# Fitting a helical minibinder to a HEAT repeat protein

A surface built largely from small side chains poses a problem of fit. Glycine, alanine, serine and threonine offer little to grip, and here they lie among larger hydrophobic groups and an occasional positive charge. A partner must cover the nonpolar patches without crowding them or burying polar atoms unpaired.

The target is a HEAT repeat domain-containing protein from a Candidatus Rokubacteria bacterium, possibly a single domain of it, and the binder is an 82-residue miniprotein. Every structure and every judgment of binding here comes from computation, and none from experiment.

Target sequence: MGAITTGSMATSTLAGFGDAALDRVLEVFNSGENIARHSACGVLSEMLDEKNAAKVSNPVSRRKIKDALIRAAGDQSRFLRLGGIEGLAKLGDRDVIPLIRNLATSDPAKQVRDAADEALKKLR

Starting binder: DDSLEDFIIEVLLYILFALALIDENEDLDEEARERIRRAFAELIEGARRLMDSGGSDSRRMRRYFRNRFRRATRRVDRARRA

In silico complex, binder last:
Amino acid sequence: MGAITTGSMATSTLAGFGDAALDRVLEVFNSGENIARHSACGVLSEMLDEKNAAKVSNPVSRRKIKDALIRAAGDQSRFLRLGGIEGLAKLGDRDVIPLIRNLATSDPAKQVRDAADEALKKLR
Amino acid sequence: DDSLEDFIIEVLLYILFALALIDENEDLDEEARERIRRAFAELIEGARRLMDSGGSDSRRMRRYFRNRFRRATRRVDRARRA
Repeated sequence: MGAITTGSMATSTLAGFGDAALDRVLEVFNSGENIARHSACGVLSEMLDEKNAAKVSNPVSRRKIKDALIRAAGDQSRFLRLGGIEGLAKLGDRDVIPLIRNLATSDPAKQVRDAADEALKKLR
Repeated sequence: DDSLEDFIIEVLLYILFALALIDENEDLDEEARERIRRAFAELIEGARRLMDSGGSDSRRMRRYFRNRFRRATRRVDRARRA
């Protein structure tokens, strides 16, 4: 029973713009309130889906998304840390494994530690 | 068309932000919340159609889209004040 929500419709449509929307999504991520930042993080992560690969073709764009997800993984909000971990696992760069391993062992929230453990399984 | 694309991106960012706000507002009744969600869903579908059409003959459609967007934002504003 997976209902499509209006929020997920907006997220998917934005992510499908890829490079065209990226800088504006990053502005919201960098300077918005936490609820807006969490939403922007979701868009960034979905831009990494294979279905959007043709629209996120600029290698600078991939680096910008990675850097933002790394920042999310270190955020004060555990929800942003969860979003960052999920996005980094989707990105698949193995060089973030030390970061994710540290979250799995040391993050104060069990939910984040568990998510980091799952992400390590995907990065292997 | 870059200017149509930019406008739609801004509308979608507003919708995403506004949806997050109404979802967190415990005082908003569920019927009002659902009306806003439905209005935004229609806007998102309209945006997809405009982009699929390539923006051809879009002046009338752009005005229609803008008017529907304005109506939806007034619903959000009213809900936040309630």

The binder's first helix runs across the target's Phe17, Leu14, Arg24 and Ile35, while its second lies along target Thr6, Met9 and Thr13. Each variant is made from, and compared with, the best design so far, called the reference.

## E24A

The binder's Glu24, in the first helix, rests against target Ile35. Once E24A is in the sequence, predicted affinity is essentially unchanged. Alanine makes no steady contact with the target, which suggests that the glutamate's packing contributes little. The starting design remains the reference.

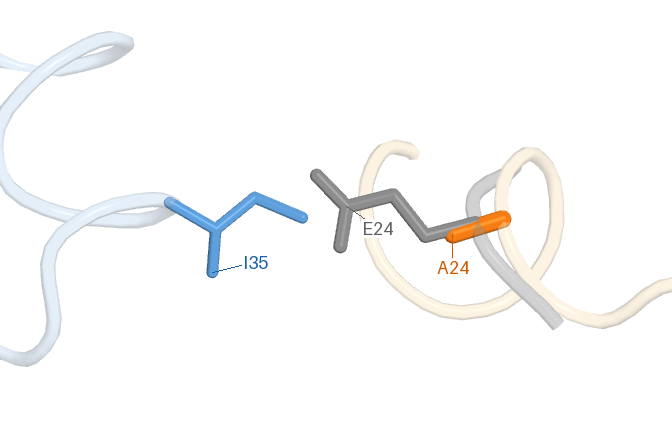
E24A is shown near target Ile35, with the old side chain gray, the new one orange and target residues blue. Only one of the repeated predictions is pictured each time, with dashes for its possible hydrogen bonds; the discussion ignores those that don't recur across predictions.

## I44W and R48F

In the binder's second helix, Ile44 packs against target Met9 and Ala10, and Arg48 hydrogen-bonds to Thr13 and the Met9 backbone. Where I44W and R48F are made, computed affinity falls steeply. No reliable bound arrangement emerges, and the pair is dropped. Crowding by the rings and loss of the arginine's hydrogen bonds are both plausible causes.

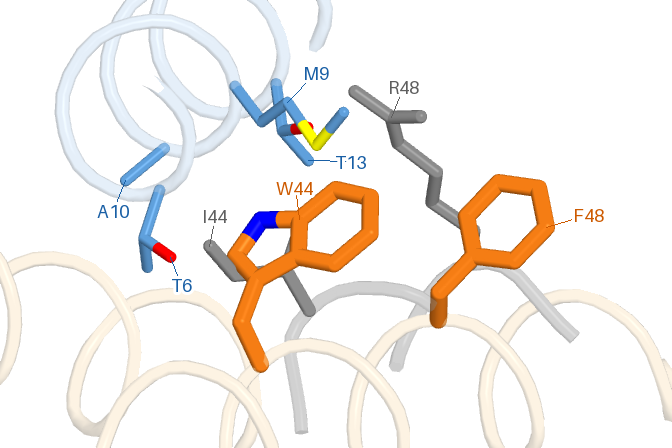
I44W and R48F are shown with target Thr6, Met9, Ala10 and Thr13.

## L13F and L16Y

The binder's Leu13 touches target Leu14 and Arg24, and its Leu16, a helical turn away, touches target Ala10 and Ser39. On a first modelled look, L13F with L16Y seems to hurt binding badly. The complex has no dependable geometry, so the reference stands. One ring may fit poorly, or the two may compete for room; the pair cannot tell us which.

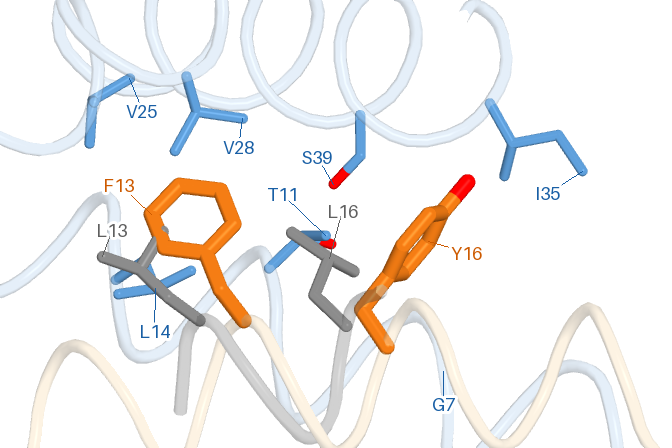
L13F and L16Y are shown with target residues including Thr11, Leu14, Val28 and Ser39.

## E5R and L16I

The binder's Glu5 lies on target Phe17 early in the first helix, and its Leu16 on target Ala10 and Ser39. Against the target, E5R with L16I makes for a binder of about the same predicted strength.

Arg5 keeps the Phe17 contact and reaches target Ala20, Ile16 adds target Thr11, and binder Ile9 gains target Leu14. A charge reversal and a leucine isomer thus appear tolerated together, but the added contacts bring no clear gain, and neither mutation is kept.

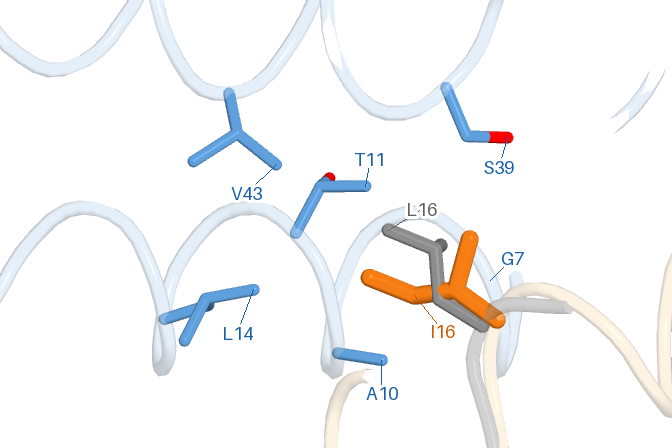
L16I is shown with target residues including Ala10, Thr11 and Ser39.

## I44V and R48Y

These mutations return to the binder's Ile44, which covers target Met9 and Ala10, and Arg48, which bonds to target Met9 and Thr13. Of the two designs, the reference and the I44V/R48Y variant, the better predicted binder is by far the reference. The variant finds no trustworthy placement. Both shrinking and enlarging position 44 have now fared badly alongside a ring at 48, which casts suspicion on replacing the arginine without clearing position 44.

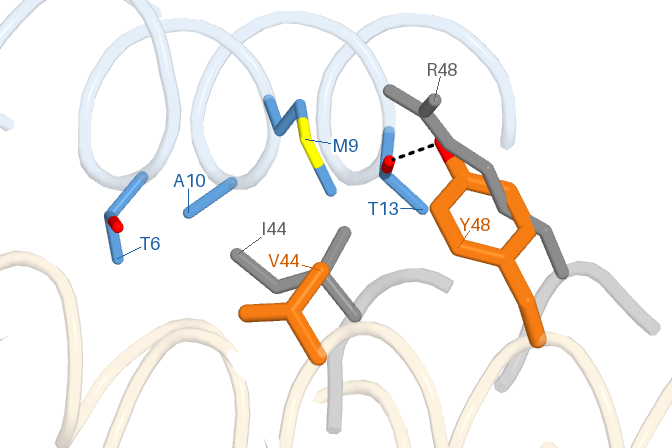
I44V and R48Y are shown with target Thr6, Met9, Ala10 and Thr13.

## L19N

The binder's Leu19, in the first helix, packs against target Thr6. With L19N tried, modelled binding drops, and the reference is retained.

Asn19 still touches Thr6, and packing appears between binder Phe40 and Thr6 and between binder Glu10 and target Arg24. However, binder Arg37 loses its backbone hydrogen bond to Thr6, and binder Ala41 leaves target Met9. A polar amide probably replaces leucine poorly here, and may unsettle the neighbouring helix.

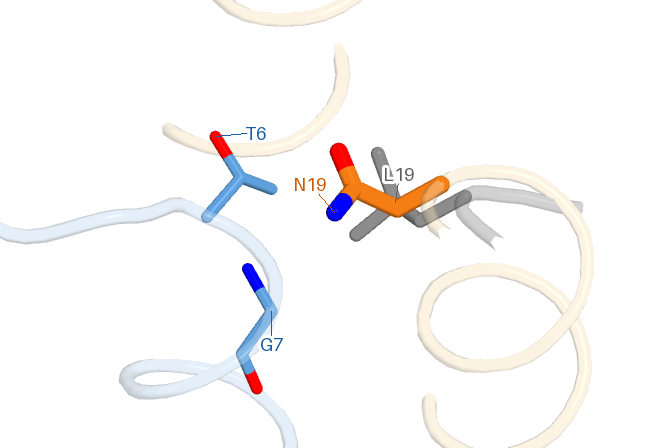
L19N is shown with target Thr6 and Gly7.

## E10H and A20D

Along the binder's first helix, Glu10 forms a salt bridge with target Arg24, and Ala20 touches target Ile35. Once E10H and A20D are present, affinity is expected to stay about level.

His10 has no steady partner. Asp20 keeps Ile35 and hydrogen-bonds to target Ser39, while the binder's Phe17 loses target Ala36. The new bond may offset the lost salt bridge, or neither may matter much. The pair is not carried forward.

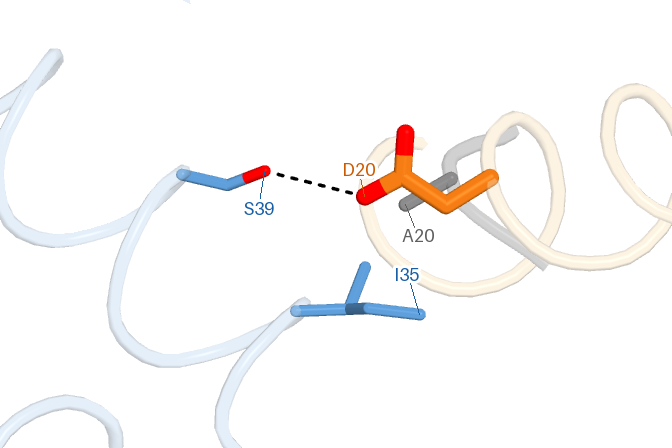
A20D is shown with target Ile35 and Ser39.

## L12F and L19F

The binder's Leu12 sits among target Thr13, Leu14 and Phe17, and its Leu19 meets target Thr6. Where L12F and L19F are introduced, predicted affinity falls sharply. No convincing complex forms in the model, and the reference stands. Both positions stay hydrophobic, so shape is the likelier difficulty: a rigid ring may not fit where a branched chain does. Either mutation could be responsible.

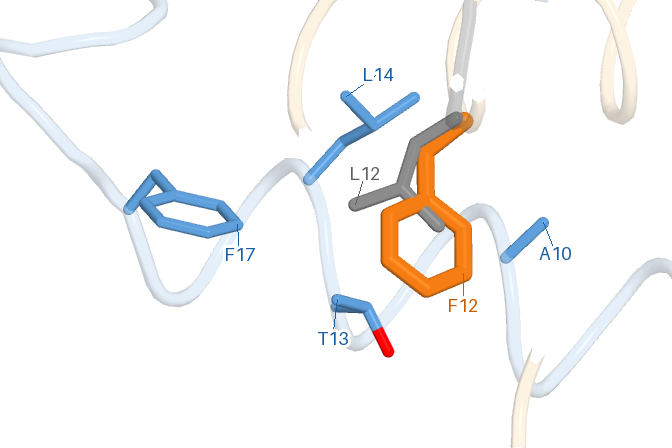
L12F is shown with target Ala10, Thr13, Leu14 and Phe17.

## R37S

Arg37, in the binder's second helix, makes a backbone hydrogen bond to target Thr6. In the model, R37S seems neutral for binding. Ser37 preserves that bond and adds one to the backbone of target Ala3. A main-chain interaction can survive a change of side chain, which may explain the tolerance. The mutation is not adopted.

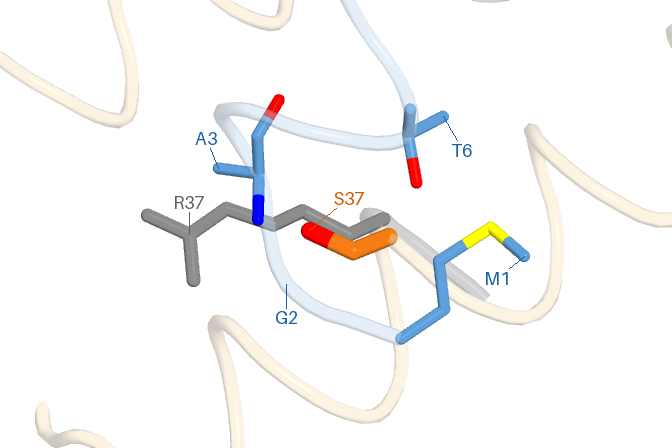
R37S is shown with target Met1, Gly2, Ala3 and Thr6.

## E5A

The binder's Glu5 leans on target Phe17. Against the target, E5A gives a binder of much the same computed affinity, so the reference stays. Ala5 has no lasting contact, and binder Ile9, Leu13 and Glu24 lose target Ala20, Arg24 and Ile35, respectively. These contacts are probably peripheral.

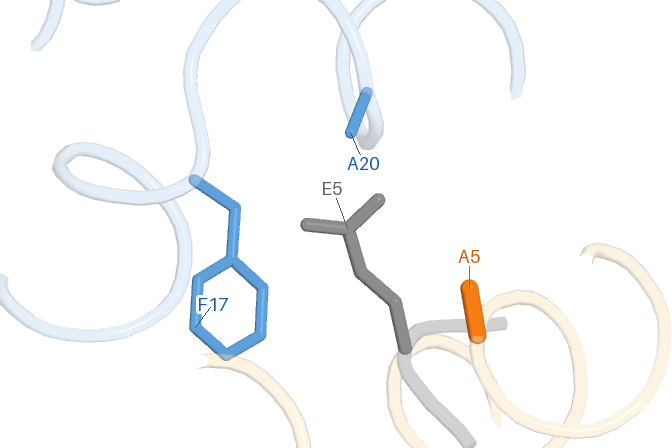
E5A is shown with target Phe17 and Ala20.

## S3T and M51R

The binder's Ser3 has no steady target contact, while its Met51, in the second helix, packs on target Phe17. Between the reference and the S3T/M51R variant, the better predicted binder is the variant. It becomes the reference, carrying both mutations.

Thr3 remains out of contact. Arg51 keeps Phe17, extends over target Gly16 and hydrogen-bonds to the backbone of target Thr13. Arginine can pack with its aliphatic stem while donating to a carbonyl with its tip, so M51R is the likelier contributor, although it is not tested alone. The gain comes even though binder Arg37 loses its bond to target Thr6, and binder Glu45 and Arg48 lose their packing and backbone bond, respectively, with target Met9.

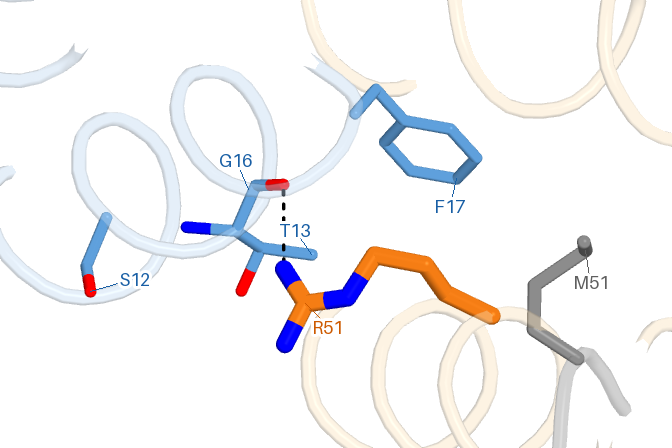
M51R is shown with target Ser12, Thr13, Gly16 and Phe17.

## E5M and E24Y

At opposite ends of the binder's first helix, Glu5 touches target Phe17 and Glu24 touches target Ile35. With E5M and E24Y tried, modelled binding holds steady. Met5 and Tyr24 keep the same partners. More hydrophobic side chains apparently gain little at these margins, and neither is retained.

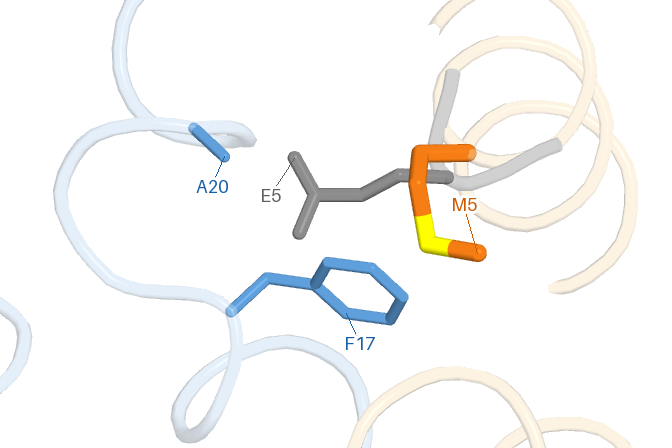
E5M is shown with target Phe17 and Ala20.

## E45R

In the current reference, Glu45 of the binder's second helix has no steady target contact. Once E45R is in place, predicted affinity is about the same. Arg45 only grazes target Met9, and binder Arg48 recovers a hydrogen bond to target Thr13. The charge at 45 seems to matter little, and the reference is unchanged.

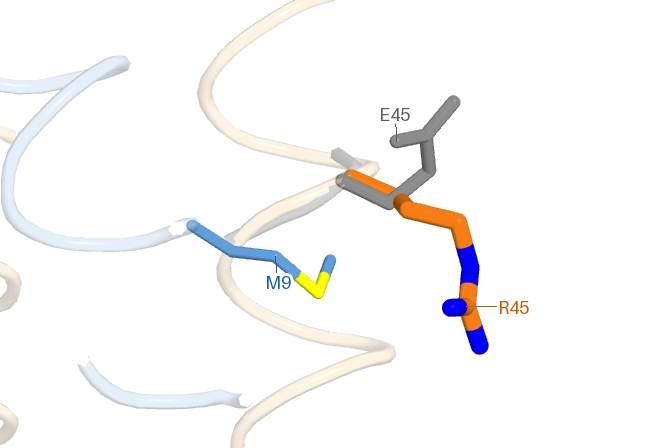
E45R is shown with target Met9.

## L13W

In the reference, Leu13 of the binder's first helix contacts target Leu14, Arg24 and Val28. Where L13W is made, computed affinity climbs, and this variant becomes the reference.

Trp13 packs against target Leu14, Val25, Val28 and Ala40, suggesting that the indole fills a hydrophobic recess that leucine only partly occupies. Binder Leu16 shifts from target Ser39 to Thr11, binder Ala20 leaves target Ile35, and binder Arg51 comes near the like charge of target Lys55. Since a large ring suits position 13, the earlier L13F/L16Y result may owe more to the tyrosine or to the combination.

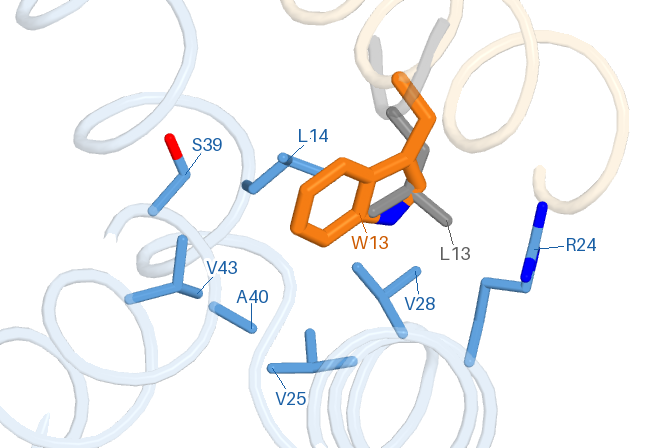
L13W is shown with target residues including Leu14, Val25, Val28 and Ala40.

## W13V

The binder's Trp13 lies among target Leu14, Val25, Val28 and Ala40. As modelled, W13V appears to hurt binding, so tryptophan stays.

Val13 touches only target Arg24. Binder Leu16 gives up target Gly7, Ala10 and Thr11 for Ser39, while binder Ala20 regains target Ile35 and binder Ile44 meets target Thr13. These adjustments apparently cannot compensate for vacating the recess: valine is hydrophobic, but probably too short.

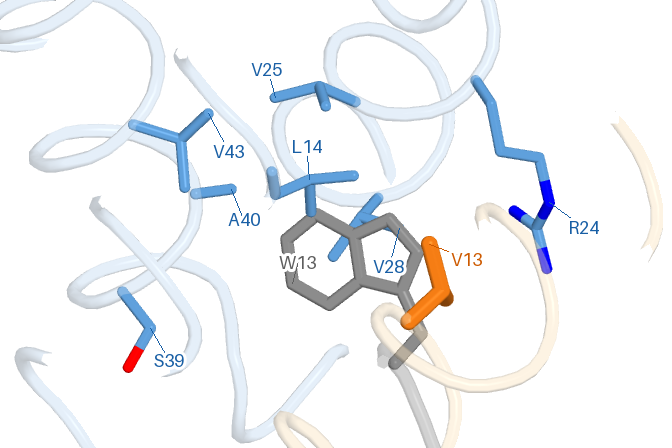
W13V is shown with target residues including Leu14, Arg24, Val25 and Val28.

## F17I

The binder's own Phe17, a turn beyond Trp13, packs on target Val28 and Ala36. Against the target, F17I makes for a weaker predicted binder, and it is set aside.

Ile17 retains Ala36 but loses Val28. Binder Trp13 gains target Ser39, whereas binder Ile9 loses target Leu14 and Ala20, and binder Leu16 loses target Thr11. The ring's reach probably helps seat the whole helix.

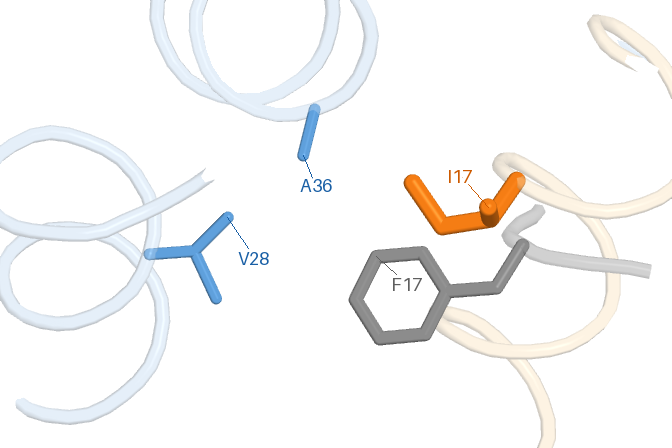
F17I is shown with target Val28 and Ala36.

## F40A and R48E

In the binder's second helix, Phe40 now only brushes target Thr6, and Arg48 only brushes target Thr13. Of the reference and the F40A/R48E variant, the reference is predicted to bind far better.

Ala40 and Glu48 keep those faint contacts, and the binder's Phe17 loses target Val28. This hardly explains so large a decline. Removing a ring or reversing a charge might disturb the binder's own structure, but the effects cannot be separated.

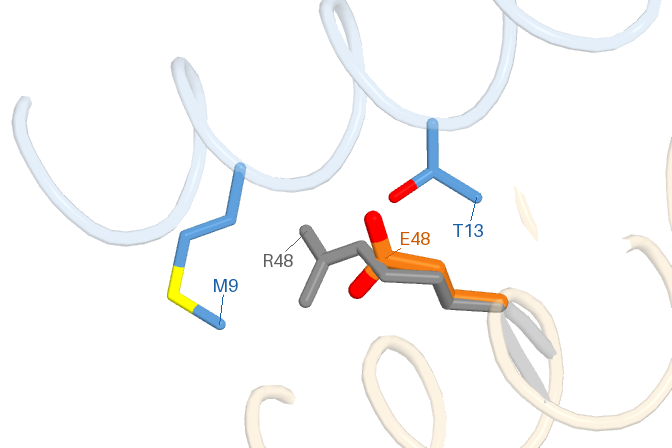
R48E is shown with target Met9 and Thr13.

## R48W

The binder's Arg48 makes only glancing contact with target Thr13. With R48W tried alone, modelled binding drops steeply, and the reference stands.

Trp48 actually packs on Thr13, so the contacts do not account for the loss. This variant does show that replacing Arg48 can be sufficient for a large predicted decline, consistent with the earlier pairs. The arginine's flexibility, charge or ability to donate hydrogen bonds may be what matters.

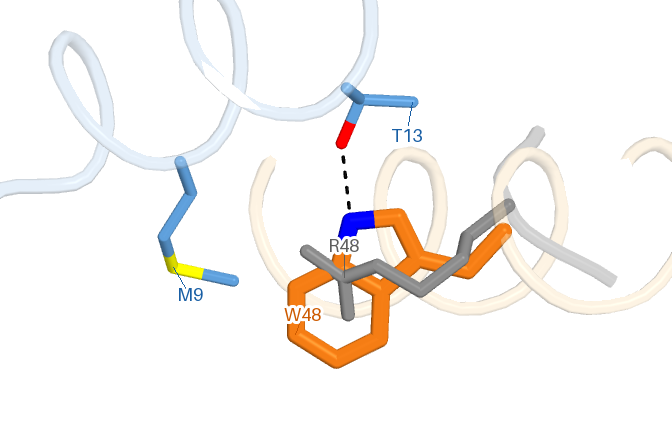
R48W is shown with target Met9 and Thr13.

## The final design

The best design overall carries S3T, L13W and M51R. It is predicted to bind far better than the starting design, and its interface is modelled with confidence.

Final binder: DDTLEDFIIEVLWYILFALALIDENEDLDEEARERIRRAFAELIEGARRLRDSGGSDSRRMRRYFRNRFRRATRRVDRARRA

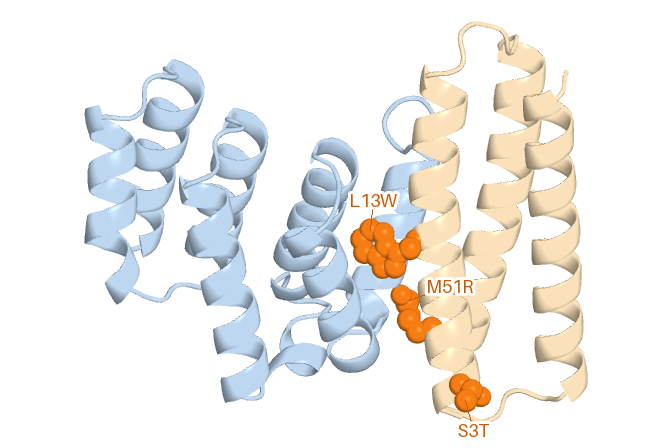
The final complex is shown with the target pale blue, the binder pale orange and the side chains that differ from the start as orange spheres.

## What this target asks of a binder

The predictions favor a hydrophobic face on the binder's first helix, with tryptophan at 13 filling the space by target Leu14, Val25, Val28 and Ala40, and phenylalanine at 17 spanning target Val28 and Ala36. Smaller branched residues weaken predicted binding at both positions. Binder Ile8, Ile9 and Leu12 cover the target's Phe17, while Leu16 and Leu19 cover the stretch from target Thr6 to Thr11. Aliphatic chains are the safer choice here: asparagine at 19 is disfavored, as are the ring pairs tried at 12 and 19 and at 13 and 16.

On the second helix, the predictions favor arginine at 51, beside the target's Thr13 backbone and Phe17, though that evidence comes paired with S3T. Binder Ile44, over target Thr6, Met9 and Ala10, is prudent to keep but is never tested alone. Arg48 should be preserved despite its faint contact, since every variant replacing it, with a ring or an acid, fares far worse in the model. Binder positions 5, 24, 37 and 45 accept the substitutions tried, and the salt bridge from binder Glu10 to target Arg24 appears dispensable, at least alongside A20D.